Biochemist: The target is a bacterial ankyrin repeat domain-containing protein.

Target sequence: MSESLNAELVKDFVYHAHADLEKIKELLEKDPGLLNASWNWGNGDWETALGAAAHMGKRDIALFLLEKGARIDIFAAAMLGKLEIVKAIIEDDPEKIHIGPHTIPLIAHAKAGGEESLQVVRFLETFQR

Starting binder: RRITIRIEAENPEEAMPQMSRLKMRILLASDALLARMEMTMTPNPDGTVDMRARMEFSDGTVYELVA

Predicted structure:
Amino acid sequence: MSESLNAELVKDFVYHAHADLEKIKELLEKDPGLLNASWNWGNGDWETALGAAAHMGKRDIALFLLEKGARIDIFAAAMLGKLEIVKAIIEDDPEKIHIGPHTIPLIAHAKAGGEESLQVVRFLETFQR
Amino acid sequence: RRITIRIEAENPEEAMPQMSRLKMRILLASDALLARMEMTMTPNPDGTVDMRARMEFSDGTVYELVA
Repeated sequence: MSESLNAELVKDFVYHAHADLEKIKELLEKDPGLLNASWNWGNGDWETALGAAAHMGKRDIALFLLEKGARIDIFAAAMLGKLEIVKAIIEDDPEKIHIGPHTIPLIAHAKAGGEESLQVVRFLETFQR
Repeated sequence: RRITIRIEAENPEEAMPQMSRLKMRILLASDALLARMEMTMTPNPDGTVDMRARMEFSDGTVYELVA
């Protein structure tokens, strides 16, 4: 019997990753395959749960997802204040433009992390002006 | 200070990107540090969703985004 991800569950998972850790825990128990799934909000605006948590500054949700094995990306690293990860990725290809879900630029993710991510904000400001 | 901004959207698929882009514009425009951000999403019986986000900044400014 072949199983595929339920689109409504993927939508719910990504939707609640913006705000509701307890719902995220509930949904992931129901279907562990949701962990790295992407939802298309329309016109190619793809977002994972970790991506949602990152631009919303939801440190508790982001850390939970990473603990469960979600794949970290530059946006979550920026929100979490992981300067060395952000630097390494930027320096590997400095010409690349990093735009996240909803067309949110990388520096906005860093700002969403608050004081703990201030060093990432300052680093990124050197690239934008 | 408190600033309320209302967003018109017909469904969650339309509301979420718009809410998130507005949040981004506020973050990029502010000189203060973000101290706290919260969002609530409440389904209504008619199939719509009430979305509200609250952003508190270190200078005391509070934004409330409502969709």

Structural biologist: All structures here are modeled, so every effect on binding is a prediction, not a measurement.

Biochemist: What does the binder mutation L27F do in the first round?

Structural biologist: Predicted affinity falls sharply. Leu27 rests against target Lys111 and Ala112, its backbone hydrogen-bonding to that lysine. The mutant cannot be placed reliably, perhaps because the ring is too bulky.

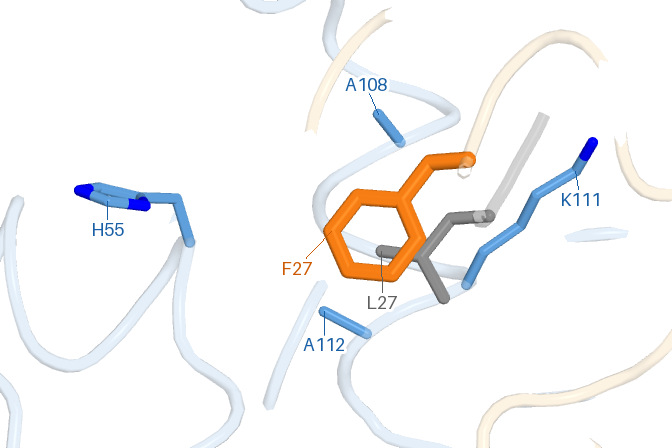
L27F, with the old side chain gray, the new one orange, and target His55, Ala108, Lys111 and Ala112 blue. The close-ups each come from a single predicted structure, whose polar contacts are dashed; the discussion ignores those that don't recur across predictions.

Biochemist: What about P12I with M16Q?

Structural biologist: They are predicted to weaken binding greatly. Both original residues touch target Tyr15, and the methionine also reaches target His18 and Trp41. No dependable pose emerges. Polar glutamine may suit those rings poorly, but either mutation could be responsible.

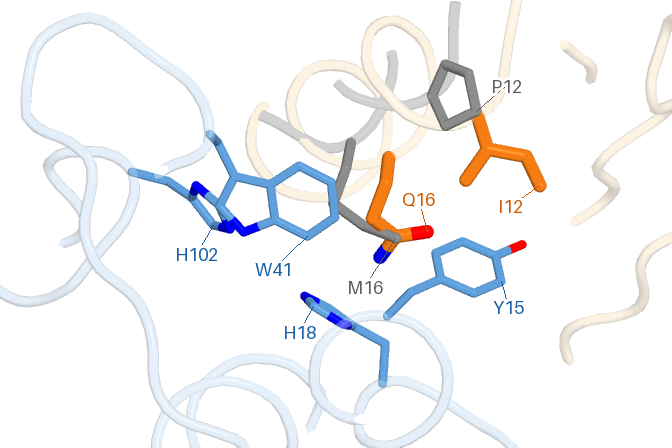
P12I and M16Q near target Tyr15, His18 and Trp41.

Biochemist: And S20Y with R21L?

Structural biologist: Predicted affinity falls. Binder Ser20 and Arg21 both lie against target His102. Tyrosine might crowd that spot, though the mutant's placement is too uncertain to tell.

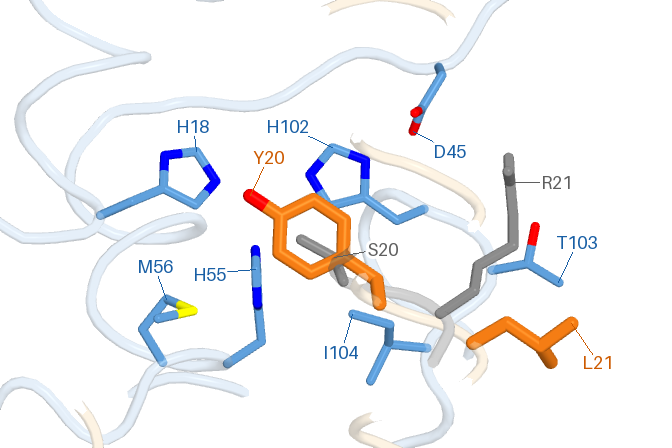
S20Y and R21L near target His18, His55 and His102.

Biochemist: How do L28R and M41I fare?

Structural biologist: Predicted affinity falls steeply, leaving no trustworthy pose. Leu28 ordinarily covers target Pro105 and Ala108, while binder Met41 meets target Tyr15. Putting a charge on the leucine's nonpolar patch is one plausible cost.

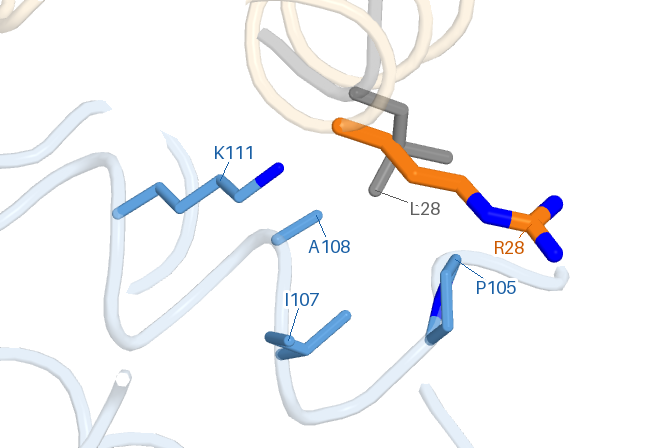
L28R near target Pro105 and Ala108.

Biochemist: What happens with M24A and M37V?

Structural biologist: Predicted affinity rises sharply, and this becomes the parent sequence. Binder position 24 keeps target Ile104 but gives up Pro105. Position 37, formerly packed against target Met56, now only grazes Met56, Gly57 and Lys58. Reduced contact doesn't explain the gain, though smaller side chains might let the binder seat more comfortably.

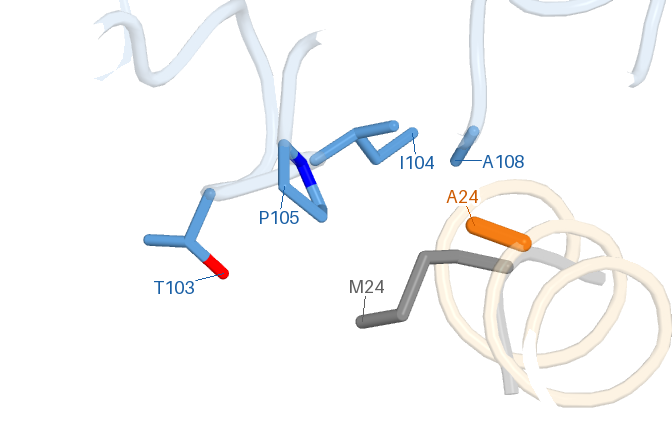
M24A near target Ile104 and Pro105.

Biochemist: And M51Y on that parent sequence?

Structural biologist: It is predicted to weaken binding. Met51, on the binder's third strand, leans on target Tyr15, which tyrosine hardly reaches. A flexible chain may follow that ring more easily.

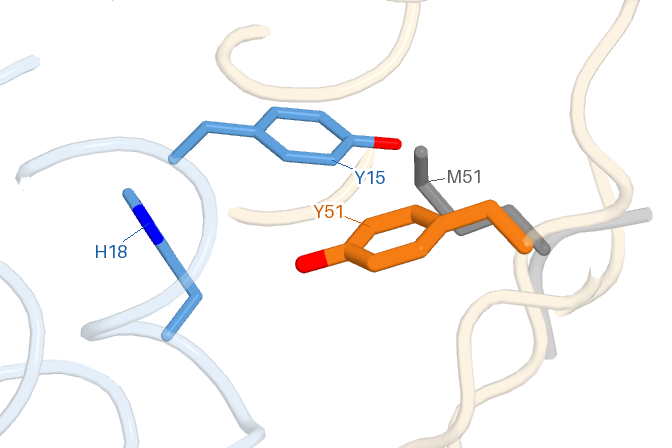
M51Y near target Tyr15 and His18.

Biochemist: What about L28S with L33R?

Structural biologist: Predicted affinity falls a long way. Binder position 28 trades packing on target Pro105 and Ala108 for a backbone hydrogen bond to Lys111, while loop position 33 shifts from target Glu115 to Leu118. Both rounds replacing Leu28 suggest its hydrophobic contact matters, although neither isolates it.

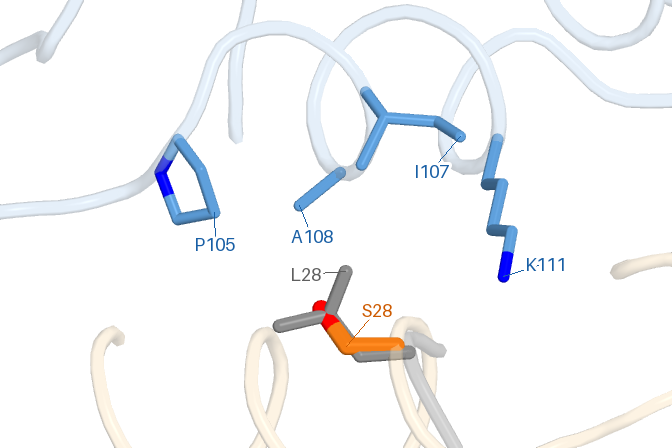
L28S near target Pro105, Ala108 and Lys111.

Biochemist: What does P17I do?

Structural biologist: It is predicted to strengthen binding and joins the parent sequence. Like proline, isoleucine touches target Trp41 and His102. Binder Glu13 also gains packing on that tryptophan, and binder Met41 on target Ala19. Isoleucine supplies the backbone NH that proline lacks, possibly steadying the binder's helix.

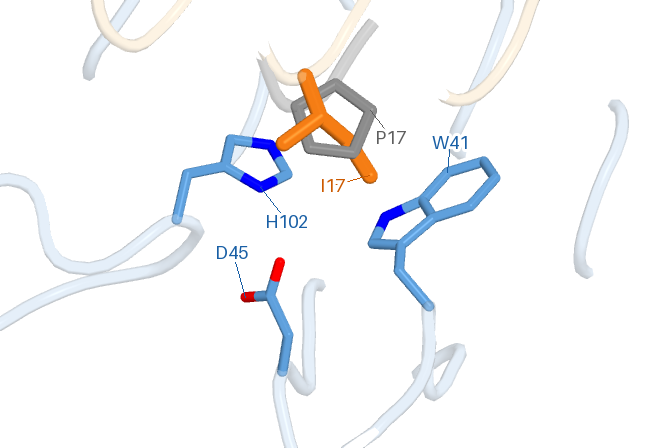
P17I near target Trp41, Asp45 and His102.

Biochemist: And M16E with S20D?

Structural biologist: Predicted affinity falls heavily. Glu16 keeps methionine's partners and adds a hydrogen bond to target His18. Where serine made only glancing contact, Asp20 hydrogen-bonds to target His18 and His102 but sits near target Glu47. Charge repulsion and the cost of stripping water from carboxylates probably outweigh the new bonds.

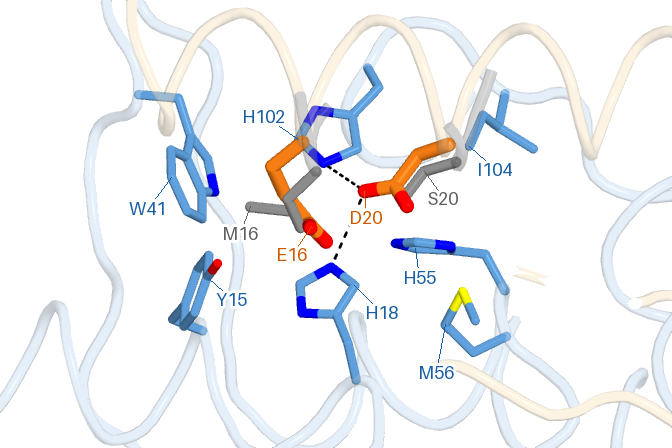
M16E and S20D near target His18, Trp41 and His102.

Biochemist: How about V49T?

Structural biologist: Predicted affinity is essentially unchanged, and the parent sequence keeps valine. These similarly shaped residues both just brush target Tyr15, so little seems at stake.

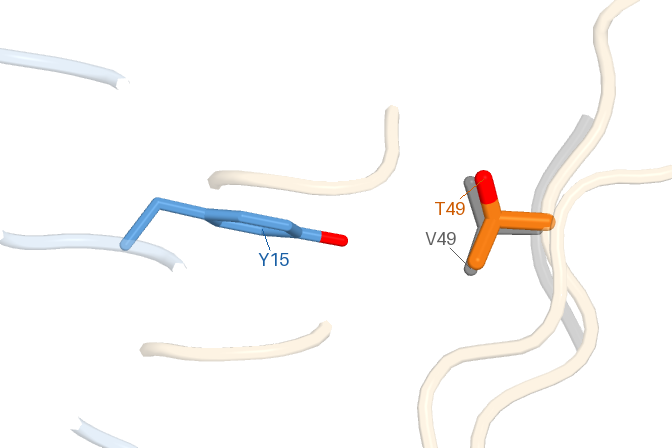
V49T near target Tyr15.

Biochemist: And E13D?

Structural biologist: Predicted affinity holds about level, and glutamate stays. The shorter aspartate preserves the salt bridge to target Lys11 and packing on Trp41, which apparently suffices even though binder Pro12 loses target Tyr15.

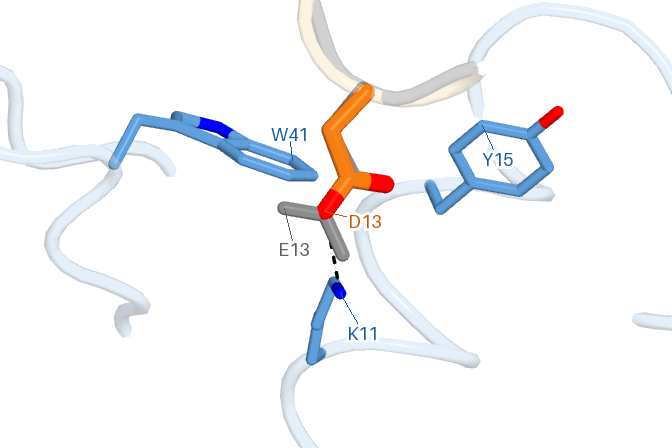
E13D near target Lys11, Tyr15 and Trp41.

Biochemist: What comes of E13A with L34H?

Structural biologist: The pair is predicted to weaken binding substantially. Ala13 still touches target Trp41 but cannot form the salt bridge. His34 swaps leucine's packing on target Ala112 for contact with Gly114 and hydrogen bonds to the target backbone. Binder Val37 gains contacts, but Met39, Met41 and Met51 lose some, so the cost may combine lost charge pairing with disturbed packing.

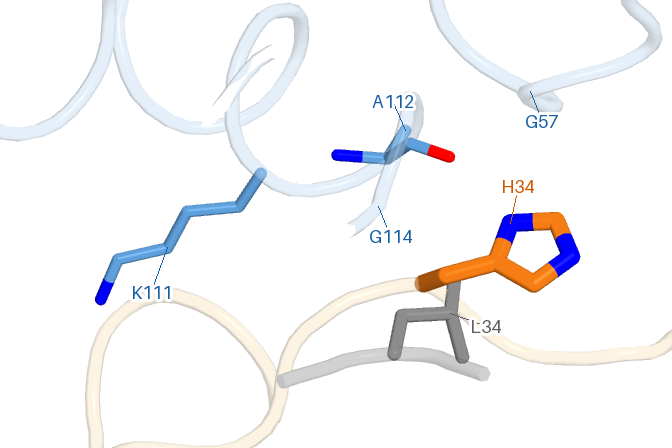
L34H near target Lys111, Ala112 and Gly114.

Biochemist: And S20P with K23S?

Structural biologist: Predicted affinity falls. Pro20 sits more firmly than serine against target His55, Met56 and His102. However, Ser23 loses lysine's hydrogen bond to the target's His55 backbone and its contact with Met56. Either that loss or proline straining the helix could be responsible.

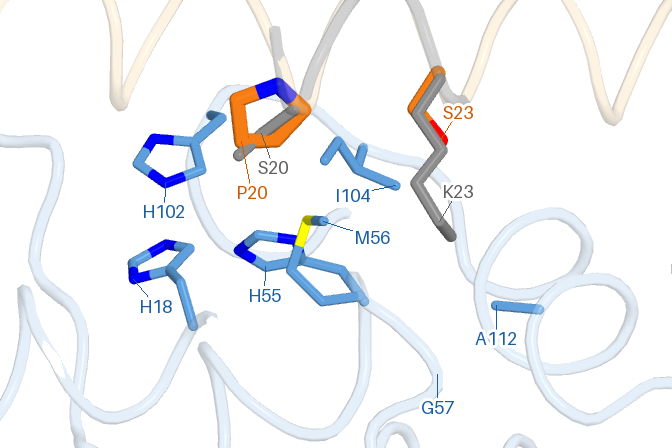
S20P and K23S near target His55, Met56 and His102.

Biochemist: What about S30D with L34S?

Structural biologist: These loop mutations are predicted to weaken binding. Position 30 skims target Lys111 either way. Position 34 leaves target Ala112 for Lys111 and Gly114, hydrogen-bonding to the latter's backbone. Other hydrogen bonds appear, but binder Leu33 and Met51 lose packing, which the polar gains apparently cannot repay.

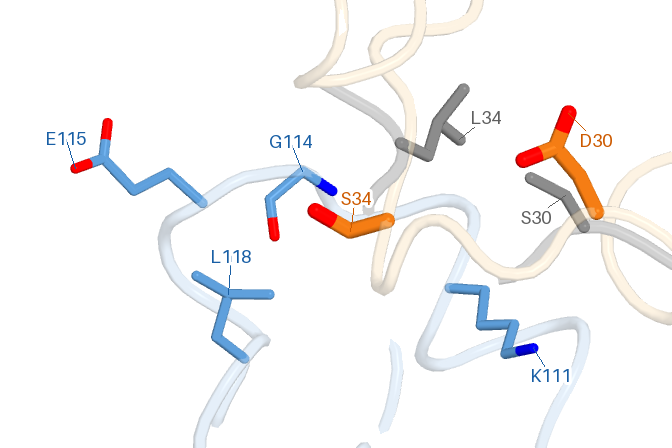
S30D and L34S near target Lys111 and Gly114, with the old binder overlaid on the new pose.

Biochemist: And S20P with V37M?

Structural biologist: Predicted affinity falls. Pro20 again settles against target His55, Met56 and His102, while Met37, like valine, scarcely reaches target Met56. Binder Met41 moves from target Ala19 to His16. Proline is common to both such losses, making it suspect without proving the case.

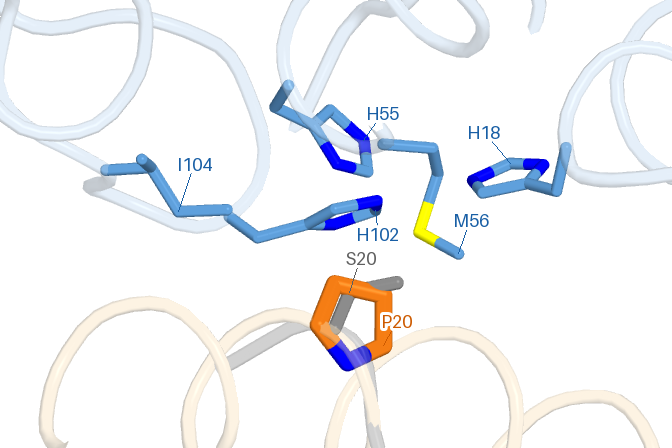
S20P near target His55, Met56 and His102.

Biochemist: How do M16N and S20Q fare?

Structural biologist: There is a large fall in predicted affinity. Asn16 retains target Tyr15 but loses His18 and Trp41, and binder Pro12 slips off the tyrosine. Gln20 packs against target histidines that serine only grazed, seemingly too little to replace methionine's reach.

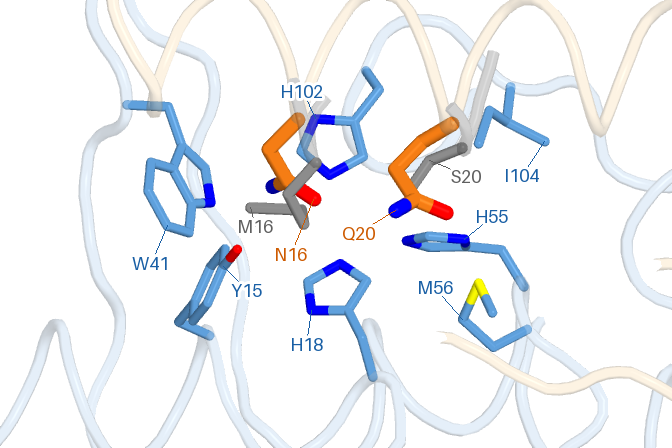
M16N and S20Q near target Tyr15, His18, Trp41 and His102.

Biochemist: And V37M with A53L?

Structural biologist: Together they are predicted to strengthen binding, and both enter the parent sequence. Val37 made only faint contact and Ala53 nothing steady, whereas Met37 and Leu53 both press on target Met56. Binder Lys23 leaves that methionine and adds a hydrogen bond to target His55. The two strand residues may form a shared hydrophobic surface, but neither earns the credit alone.

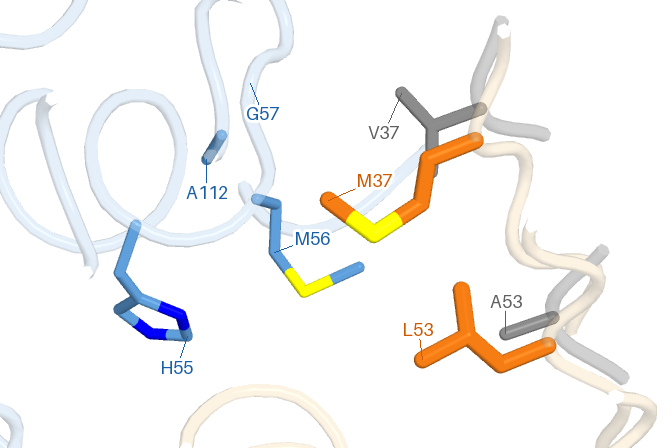
V37M and A53L near target His55, Met56 and Gly57.

Biochemist: Which design comes out best overall?

Structural biologist: That one, with predicted affinity far above the start. It carries P17I, M24A and A53L, position 37 having returned to methionine.

Final binder: RRITIRIEAENPEEAMIQMSRLKARILLASDALLARMEMTMTPNPDGTVDMRLRMEFSDGTVYELVA

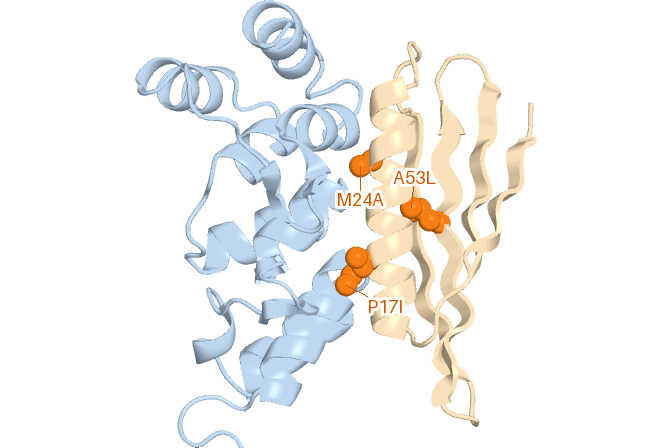
The final complex, with the target pale blue, the binder pale orange, and the P17I, M24A and A53L side chains as orange spheres.

Biochemist: So what does this target want from a binder?

Structural biologist: The predictions favor well-fitted nonpolar side chains. On the binder's helix, that means Met16 across target Tyr15, His18 and Trp41; Ile17 against target Trp41 and His102; small Ala24 beside target Ile104; and Leu27 and Leu28 along the target's Pro105 to Ala112 stretch. Binder Leu34 covers target Ala112, binder Met37 and Leu53 meet target Met56, and flexible binder Met51 suits target Tyr15. Polar support comes from either acidic residue at position 13, facing target Lys11, and from binder Lys23, facing target His55.

They disfavor the aromatic replacements at binder positions 27 and 51. Less certainly, since those mutations come in pairs, they also disfavor polar residues at 16, 28 and 34, and bulk, negative charge or proline in place of Ser20. Extra hydrogen bonds appear to be a poor trade for hydrophobic packing here.